Substitutions in a nanobody designed against a Flavobacterium HPt domain-containing protein

The target, an HPt domain-containing protein from Flavobacterium: MEKPNIEYINKLSRNEEVIKQKFIAVLKFELPIEVDAYYVSLHLKKWPQTMECIHKLKHKIAILGLENSYHLADEYEKSDPGSRKDLQLAFEKTLTLMLHFVNGI

The starting nanobody, numbered sequentially like the target: QVQLVESGGGLVQAGGSLRLSCAASGIISSINEMGWYRQAPGKERELVAGIILRSGTTYYADSVKGRFTISRDNAKNTVYLQMNSLKPEDTAVYYCAAEDFYGGENAYWGQGTQVTVSS

The predicted pose of the binder on its target:
């Protein structure tokens, strides 16, 4: 089972604690905002804006080392309406996992 | 295991106001969003307003923007819909809804409260 982690952040920061904490602070600030924007656009049925939100969130998914969830998000972004619901549910579970993880680091 | 109970509906003249309440009980710690939907006779249920509980972010359908306000009390177990400048077109059964963190896999609905706006 795939788990979020900070291994990529450790590489980017070269394990320097000050730089690492700056990346984490940005993530803690940006992730909730981007998740809110996704849900607002989704519930208002503004699919182009929702796709933009999914695209931004894919970057955060990648930063947290969630390779399978990245590919699923890519499928969701490109999805047809008929196949979208299952992808949406899986994507939203990933968002909840990310929010929980980021809050705890 | 979330129960939603709506109140505050009724009959009101056009231009008037009503305040709907939705009290949530049960295992509410898992609830991510709450909102109001409405359904007029012969029409599909539609979003009216929503609130994301973790952030307080609100959003509205275009048809009610500027007239309706969704809010949450400090205890965060009750959400309200303040409906001002009511029109006959707002006549519907209003439903409170809640969704948990699992992407709507557990969506909860109240029984609905009738709002009737007379001309």
């Amino acid at each position: 089972m795939e788990k979020p982690n900070i291994e990529y952040i450790n590489k980017l920061s070269r394990n320097e604690e000050v730089i690492k904490q700056k990346f984490i602070a940005v993530l803690k600030f940006e992730l909730p905002i981007e998740v809110d924007a996704y849900y607002v656009s989704l519930h208002l049925k503004k699919w182009p804006q929702t796709m933009e939100c999914i695209h931004k969130l894919k970057h955060k998914i990648a930063i947290l080392g969630l390779e399978n969830s990245y590919h699923l998000a890519d499928e969701y972004e490109k999805s047809d309406p008929g196949s979208r619901k299952d992808l949406q549910l899986a994507f939203e579970k990933t968002l909840t996992l990310m929010l929980h993880f980021v809050n705890g680091i | 295991q979330v129960q939603l109970v709506e109140s505050g509906g009724g009959l009101v003249q056009a231009g008037g106001s009503l305040r709907l309440s939705c009290a949530a009980s049960g295992i509410i710690s898992s609830i991510n969003e709450m909102g109001w939907y409405r359904q007029a006779p012969g029409k599909e249920r539609e979003l009216v307003a929503g609130i994301i509980l973790r952030s307080g972010t609100t959003y509205y359908a275009d048809s009610v923007k500027g007239r309706f306000t969704i809010s949450r009390d400090n205890a965060k177990n009750t959400v309200y819909l303040q409906m001002n400048s009511l029109k006959p077109e707002d006549t519907a059964v209003y439903y409170c809804a809640a969704e948990d963190f699992y992407g709507g896999e557990n969506a909860y609905w109240g029984q609905g409260t009738q709002v009737t706006v007379s001309s």

All structures and effects on binding described here come from computation, not measurement.

Round 1 builds a variant of the starting nanobody with threonine 57 to phenylalanine in CDR2 and glycine 103 to methionine in CDR3. It is predicted to be a far weaker binder. Thr57 donates a hydrogen bond to target Asp36, which a phenyl ring cannot do, while Gly103 only grazes target Leu89 and Glu92. The variant cannot be placed reliably on the target, and the starting design remains the baseline.

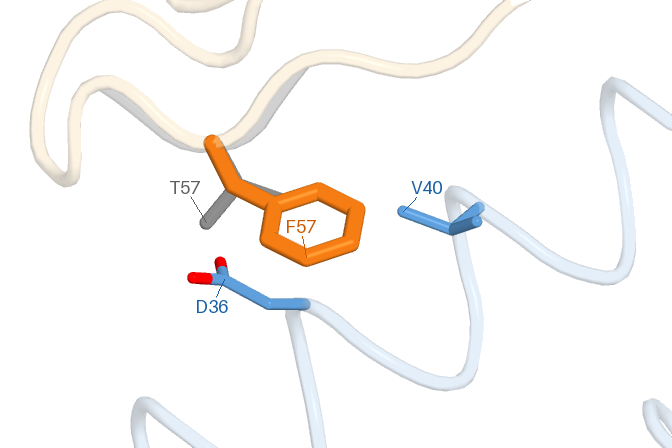
Threonine 57 to phenylalanine beside target Asp36 and Val40, with the old side chain gray, the new one orange and target residues blue. Here and below, any dashes link polar atoms that lie close in one sampled model; the text counts only contacts that most of the models share.

In round 2, predicted binding after asparagine 32 to isoleucine in CDR1 and tyrosine 59 to valine in CDR2 is greatly reduced. Asn32 only brushes target Tyr39, but Tyr59 lies across target Val40, His43 and Leu44. Valine is probably too short to cover that patch, although no dependable model of the complex emerges to show it. Neither substitution is kept.

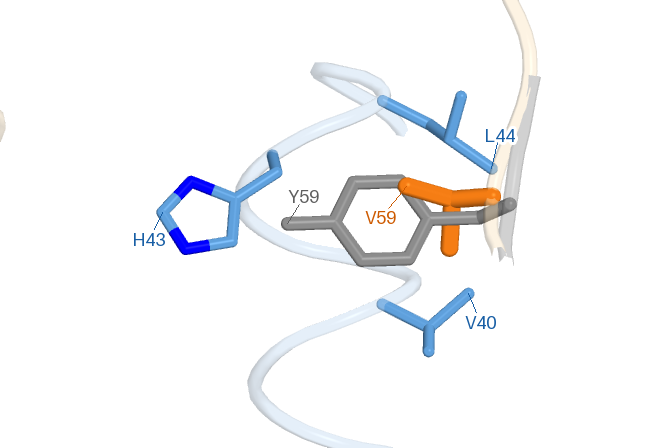
Tyrosine 59 to valine, with target Val40, His43 and Leu44.

With phenylalanine 101 to glutamate and tyrosine 102 to glycine, both in CDR3, computed binding goes up in round 3. Glu101 still rests against target Thr96, but the backbone hydrogen bond to that residue passes from position 101 to Gly102, and the contact of Tyr102 with target Lys93 disappears. Glycine's flexibility may help the loop settle against the helix, though the two substitutions are not separated. The pair enters the baseline.

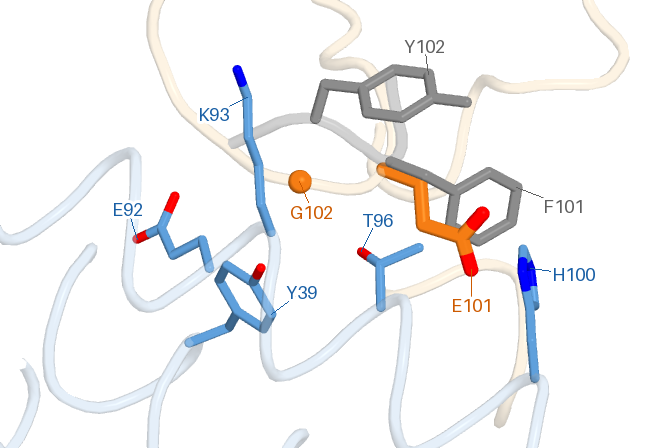
Phenylalanine 101 to glutamate and tyrosine 102 to glycine, with target Tyr39, Glu92, Lys93, Thr96 and His100.

Round 4 introduces glutamate 101 to aspartate and glycine 103 to lysine, which lowers predicted affinity. The shorter Asp101 hardly reaches target Thr96, and Lys103 merely skims target Leu89, forming no salt bridge with target Glu92. Arg54 gains contact with target Leu99, but Gly102 loses its backbone hydrogen bond and Glu33 its packing against target His43. The baseline stands.

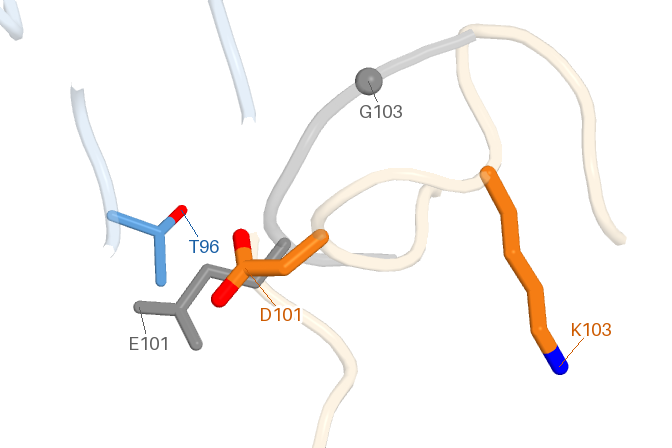
Glutamate 101 to aspartate and glycine 103 to lysine, with target Thr96.

The round 5 variant carries isoleucine 52 to alanine in CDR2 and glycine 102 to tyrosine. It is expected to bind far more weakly, and its position on the target is uncertain. In the baseline, Ile52 sits against target Asp36 and Gly102 bonds to target Thr96. Because the starting design accommodates Tyr102, the loss of bulk at position 52 is the likelier cause. Both substitutions are dropped.

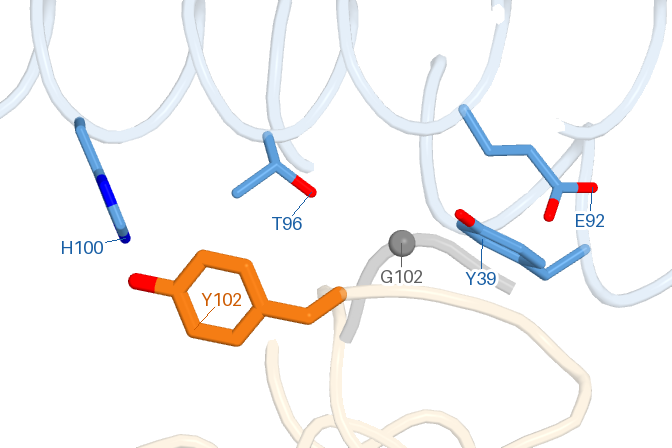
Glycine 102 to tyrosine, with target Tyr39, Glu92, Thr96 and His100.

In round 6, modelled binding after aspartate 100 to lysine and glutamate 101 to phenylalanine is reduced. Nanobody position 100 has no lasting contact with the target with either charge. Phe101 meets target Thr96 only lightly, and the Gly102 backbone hydrogen bond is lost. As in round 4, a disturbed CDR3 loop is a plausible explanation, and the baseline is retained.

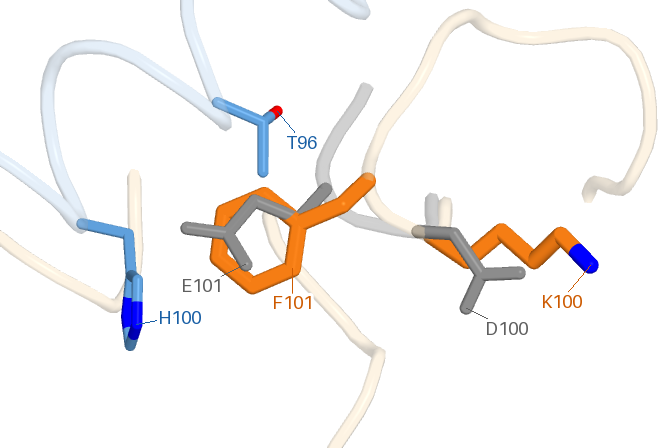
Aspartate 100 to lysine and glutamate 101 to phenylalanine, with target Thr96 and His100.

With arginine 54 to threonine and threonine 57 to leucine, both in CDR2, predicted binding goes down in round 7. Target Asp36 loses its salt bridge with Arg54 and its hydrogen bond with Thr57. Thr54 finds no stable partner, while Leu57 leans on target Val40. Glu101 gains a hydrogen bond to target His100, but Glu33 loses packing against target Tyr39 and His43. The new contacts apparently do not repay the losses, and the variant is set aside.

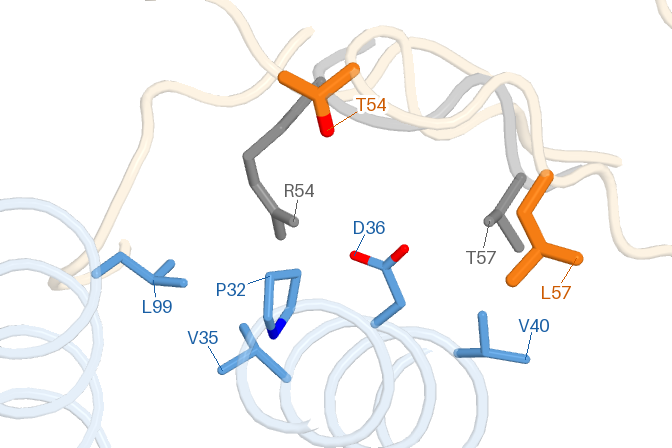
Arginine 54 to threonine and threonine 57 to leucine, with target Pro32, Val35, Asp36, Val40 and Leu99.

Round 8 introduces glutamate 33 to isoleucine in CDR1, which raises predicted affinity. Glu33 lies against target Tyr39 and His43 and hydrogen bonds to the histidine, whereas Ile33 keeps only the tyrosine contact. Glu99 in CDR3 now rests against target His43, and Gly102 loses its backbone hydrogen bond. A hydrocarbon side chain may suit this aromatic surface better than a carboxylate, which is costly to strip of water. Ile33 joins the baseline.

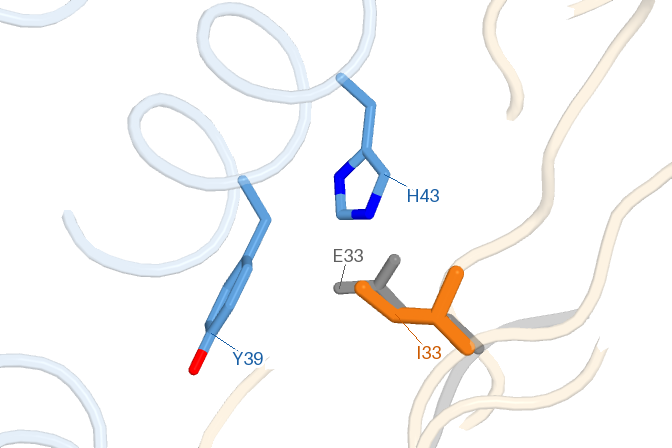
Glutamate 33 to isoleucine, with target Tyr39 and His43.

The round 9 variant carries glutamate 105 to tyrosine in CDR3 and is predicted to be neither stronger nor weaker. Glu105 rests on target Leu89, while Tyr105 makes only glancing contact with target Lys85 and Gln88. Framework residue Leu47 also loses contact with target His43. Position 105 appears peripheral, and the glutamate stays.

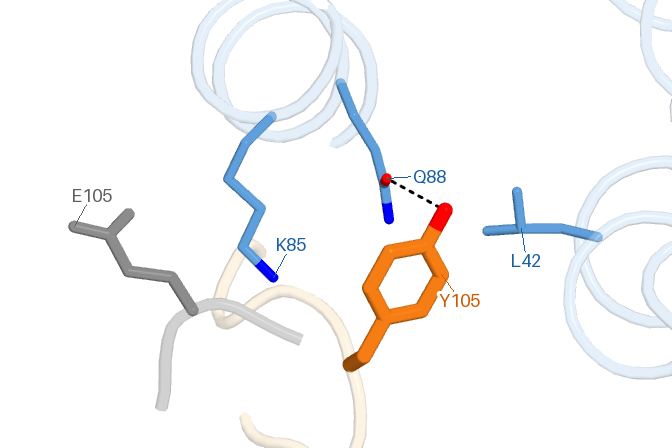
Glutamate 105 to tyrosine, with target Leu42, Lys85 and Gln88.

In round 10, computed binding after isoleucine 33 to tyrosine and glycine 102 to leucine is sharply reduced. Tyr33 reaches target His43 as well as Tyr39, Leu102 lies against target Lys93 where glycine has only faint contacts, and Tyr59 gains a hydrogen bond to target His43. These added contacts do not explain the decline. Crowding or loop strain is possible, and neither substitution is adopted.

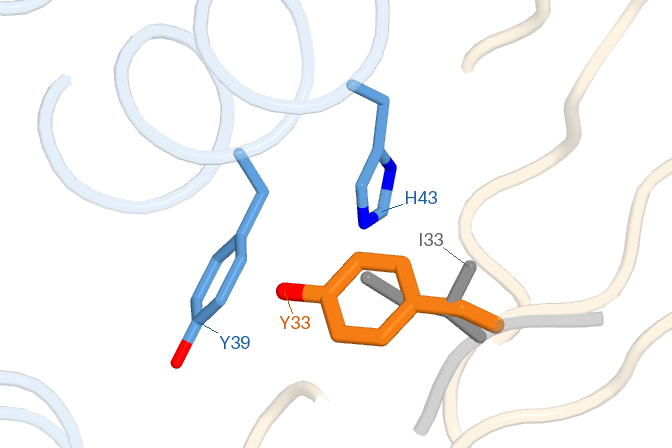
Isoleucine 33 to tyrosine, with target Tyr39 and His43.

With arginine 54 to tyrosine and glycine 103 to leucine, predicted binding holds about level in round 11. Tyr54 gives up the salt bridge to target Asp36 without a replacement, and Leu103 only brushes target Leu89. Glu105 trades target Leu89 for a hydrogen bond to target Gln88, Leu47 leaves target Leu44, and Glu99 approaches the like charge of target Glu92. The salt bridge thus seems dispensable here, which casts suspicion on the Thr57 substitution in round 7. The baseline is unchanged.

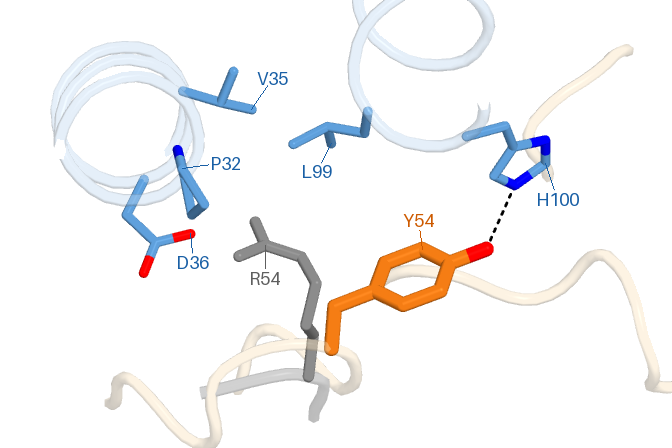
Arginine 54 to tyrosine, with target Pro32, Val35, Asp36, Leu99 and His100.

Round 12 introduces glycine 102 to serine, which leaves expected affinity about the same. Gly102 lightly touches target Tyr39, Leu89, Glu92, Lys93 and Thr96, whereas Ser102 has no persistent contact. A small side chain seems tolerable here without adding anything, and glycine is kept.

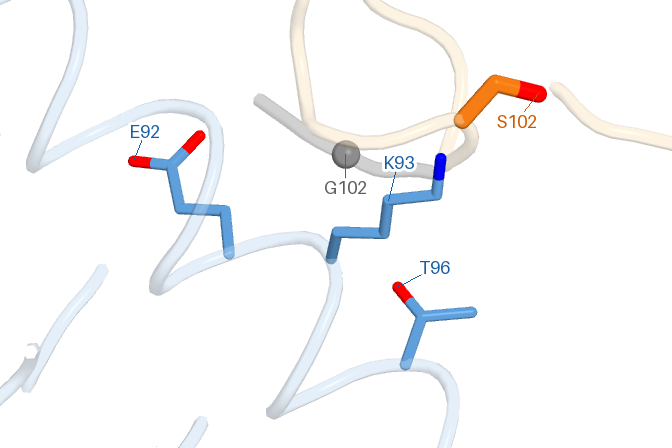
Glycine 102 to serine, with target Glu92, Lys93 and Thr96.

The round 13 variant carries isoleucine 52 to asparagine alone. It is predicted to be a much weaker binder, with no trustworthy placement on the target. Although Ile52 sits against the acidic target Asp36, a polar residue of similar size does not replace it. Its nonpolar bulk may support the CDR2 loop that presents Arg54, Ser55 and Thr57 to that aspartate. Ile52 stays.

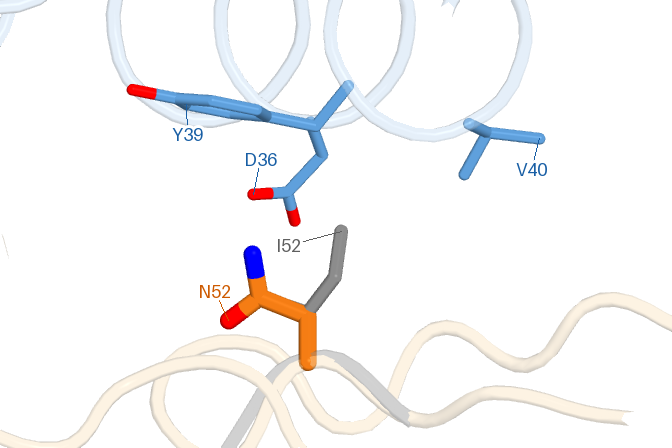
Isoleucine 52 to asparagine, with target Asp36, Tyr39 and Val40.

In round 14, modelled binding after tyrosine 59 to phenylalanine and glycine 103 to threonine is essentially unchanged. Phe59 covers target Val40, His43 and Leu44 as tyrosine does, and Thr103 just grazes target Leu89. Arg54 gains contact with target Leu99, Glu105 leaves target Leu89, and Glu99 loses packing against target His43 while nearing target Glu92. Taken with round 2, this suggests that the ring at position 59 matters more than its hydroxyl. The baseline is retained.

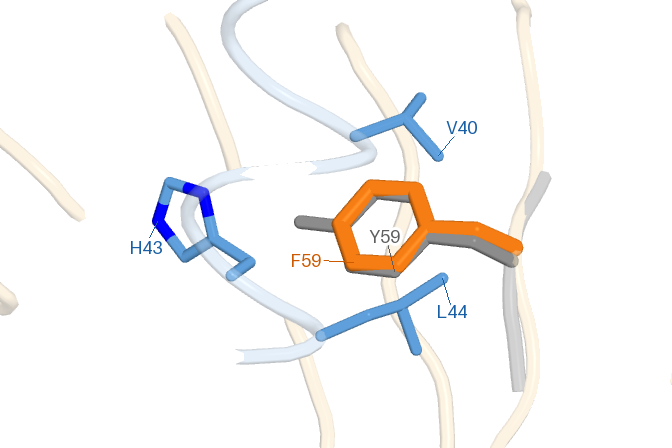
Tyrosine 59 to phenylalanine, with target Val40, His43 and Leu44.

With isoleucine 31 to phenylalanine in CDR1 and glutamate 99 to threonine in CDR3, predicted binding goes up in round 15. Ile31 has no steady contact, but the longer Phe31 settles against target Thr96, Leu99 and His100. Thr99 gives up the glutamate's hydrogen bond and close packing with target His43, which instead gains contact with Ile33 and a hydrogen bond from Tyr59. Arg54 also reaches target Leu99. The new aromatic contact and the removal of a charge could each contribute, and both substitutions enter the baseline.

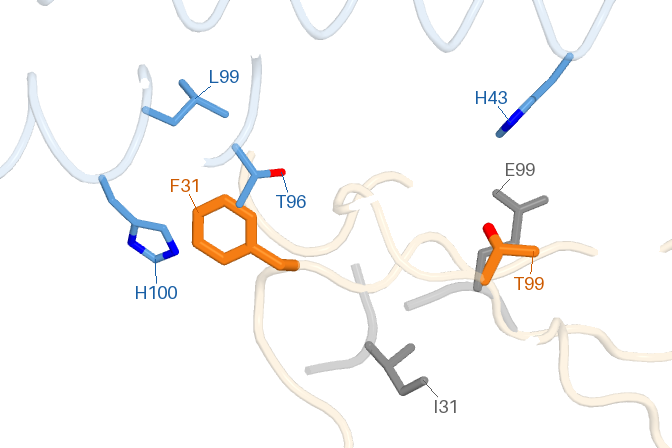
Isoleucine 31 to phenylalanine and glutamate 99 to threonine, with target His43, Thr96, Leu99 and His100.

Round 16 introduces isoleucine 52 to alanine on its own, which greatly lowers predicted affinity. Ala52 still meets target Asp36, but the nanobody shifts and Phe31 loses target Thr96, Leu99 and His100. New hydrogen bonds from Tyr37 to target His43 and from the Ser55 backbone to target Asp36 do not compensate, nor does contact between Arg54 and target Pro32. Ile52 appears to set how the whole nanobody sits, and it is kept.

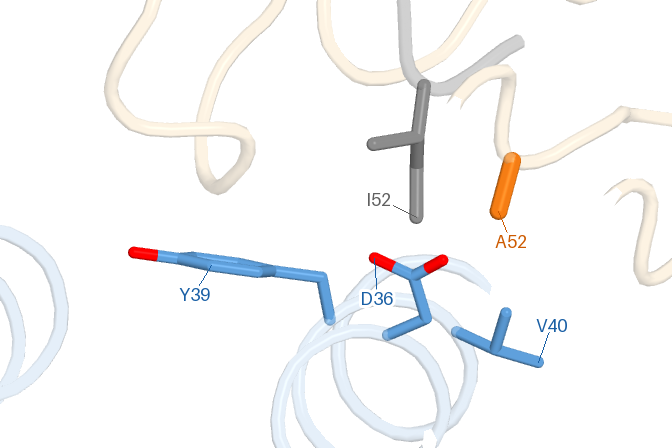
Isoleucine 52 to alanine, with target Asp36, Tyr39 and Val40.

The round 17 variant carries phenylalanine 31 to isoleucine, with Thr99 left in place. It is computed to be a far weaker binder. Ile31 fails to reach the patch of target Thr96, Leu99 and His100, and Arg54 loses target Leu99. Glu101 exchanges its packing and backbone hydrogen bond with target Tyr39 for contact with target Thr96. This reversal isolates Phe31 as a major contributor to the baseline, which is retained.

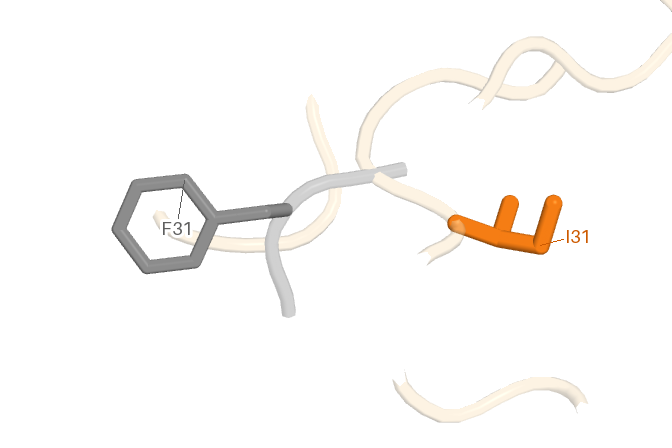
Phenylalanine 31 to isoleucine, with no target residues drawn.

In round 18, predicted binding after phenylalanine 31 to arginine and isoleucine 33 to aspartate is greatly reduced. Arg31 only skims target Thr96, and Asp33 replaces packing against target Tyr39 and His43 with a hydrogen bond to the histidine. Gly104 gains a backbone hydrogen bond to target Glu92, but Leu47 loses contact with target His43, Tyr59 its bond to that residue, and Glu101 its bond to target Tyr39. Charged side chains seem poorly suited to these CDR1 sites, and the pair is discarded.

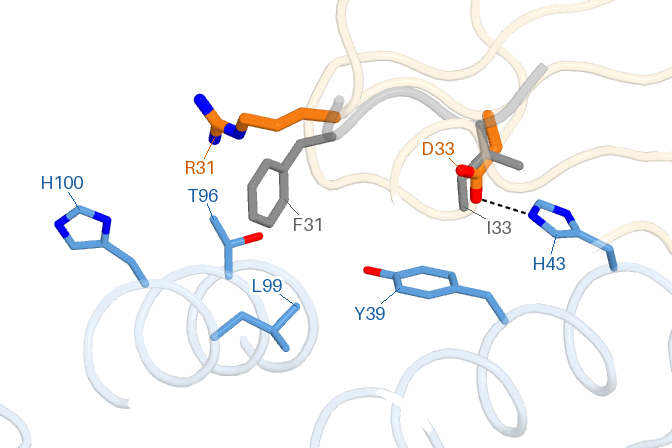
Phenylalanine 31 to arginine and isoleucine 33 to aspartate, with target Tyr39, His43, Thr96, Leu99 and His100.

The best design overall is the baseline from round 15, which differs from the start by Phe31, Ile33, Thr99, Glu101 and Gly102. Its interface is modelled with confidence, and it is predicted to bind far better than the starting nanobody.

Its sequence is: QVQLVESGGGLVQAGGSLRLSCAASGIISSFNIMGWYRQAPGKERELVAGIILRSGTTYYADSVKGRFTISRDNAKNTVYLQMNSLKPEDTAVYYCAATDEGGGENAYWGQGTQVTVSS

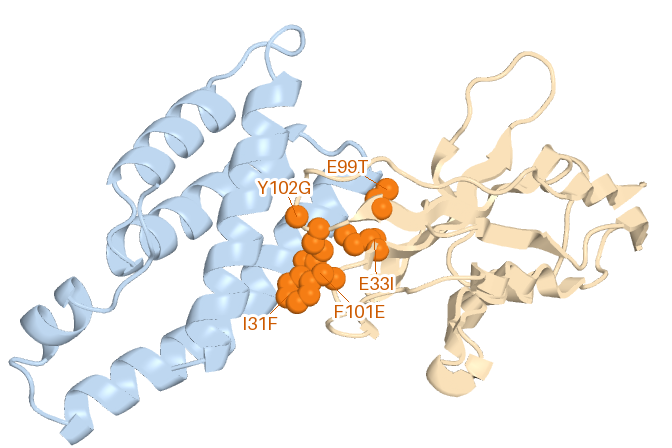
The final complex, with the target pale blue, the nanobody pale orange and side chains that differ from the start as orange spheres.

Against this helical surface, the predictions favor nonpolar packing supported by polar contacts to target Asp36. They favor phenylalanine at nanobody position 31 to cover target Thr96, Leu99 and His100, and isoleucine at position 33 against target Tyr39 and His43. Position 59 is best served by an aromatic ring over target Val40, His43 and Leu44, with framework Leu47 alongside. Position 52 calls for the nonpolar bulk of isoleucine. Ser55 and Thr57 offer hydroxyls to target Asp36, although neither is tested alone, and the Arg54 salt bridge appears replaceable. In CDR3, the favored combination is Glu101 with a small residue at position 102, whose backbones bond to target Tyr39 and Thr96, respectively, in the final model.

The predictions argue against a small or polar residue at position 52 and against giving up the ring at position 31. Less directly, since these substitutions mostly come in pairs, they disfavor charges at positions 31 and 33, large hydrophobic residues at 57 and 102, and a short side chain at 59. The larger residues tried at positions 103 and 105 bring no predicted gain.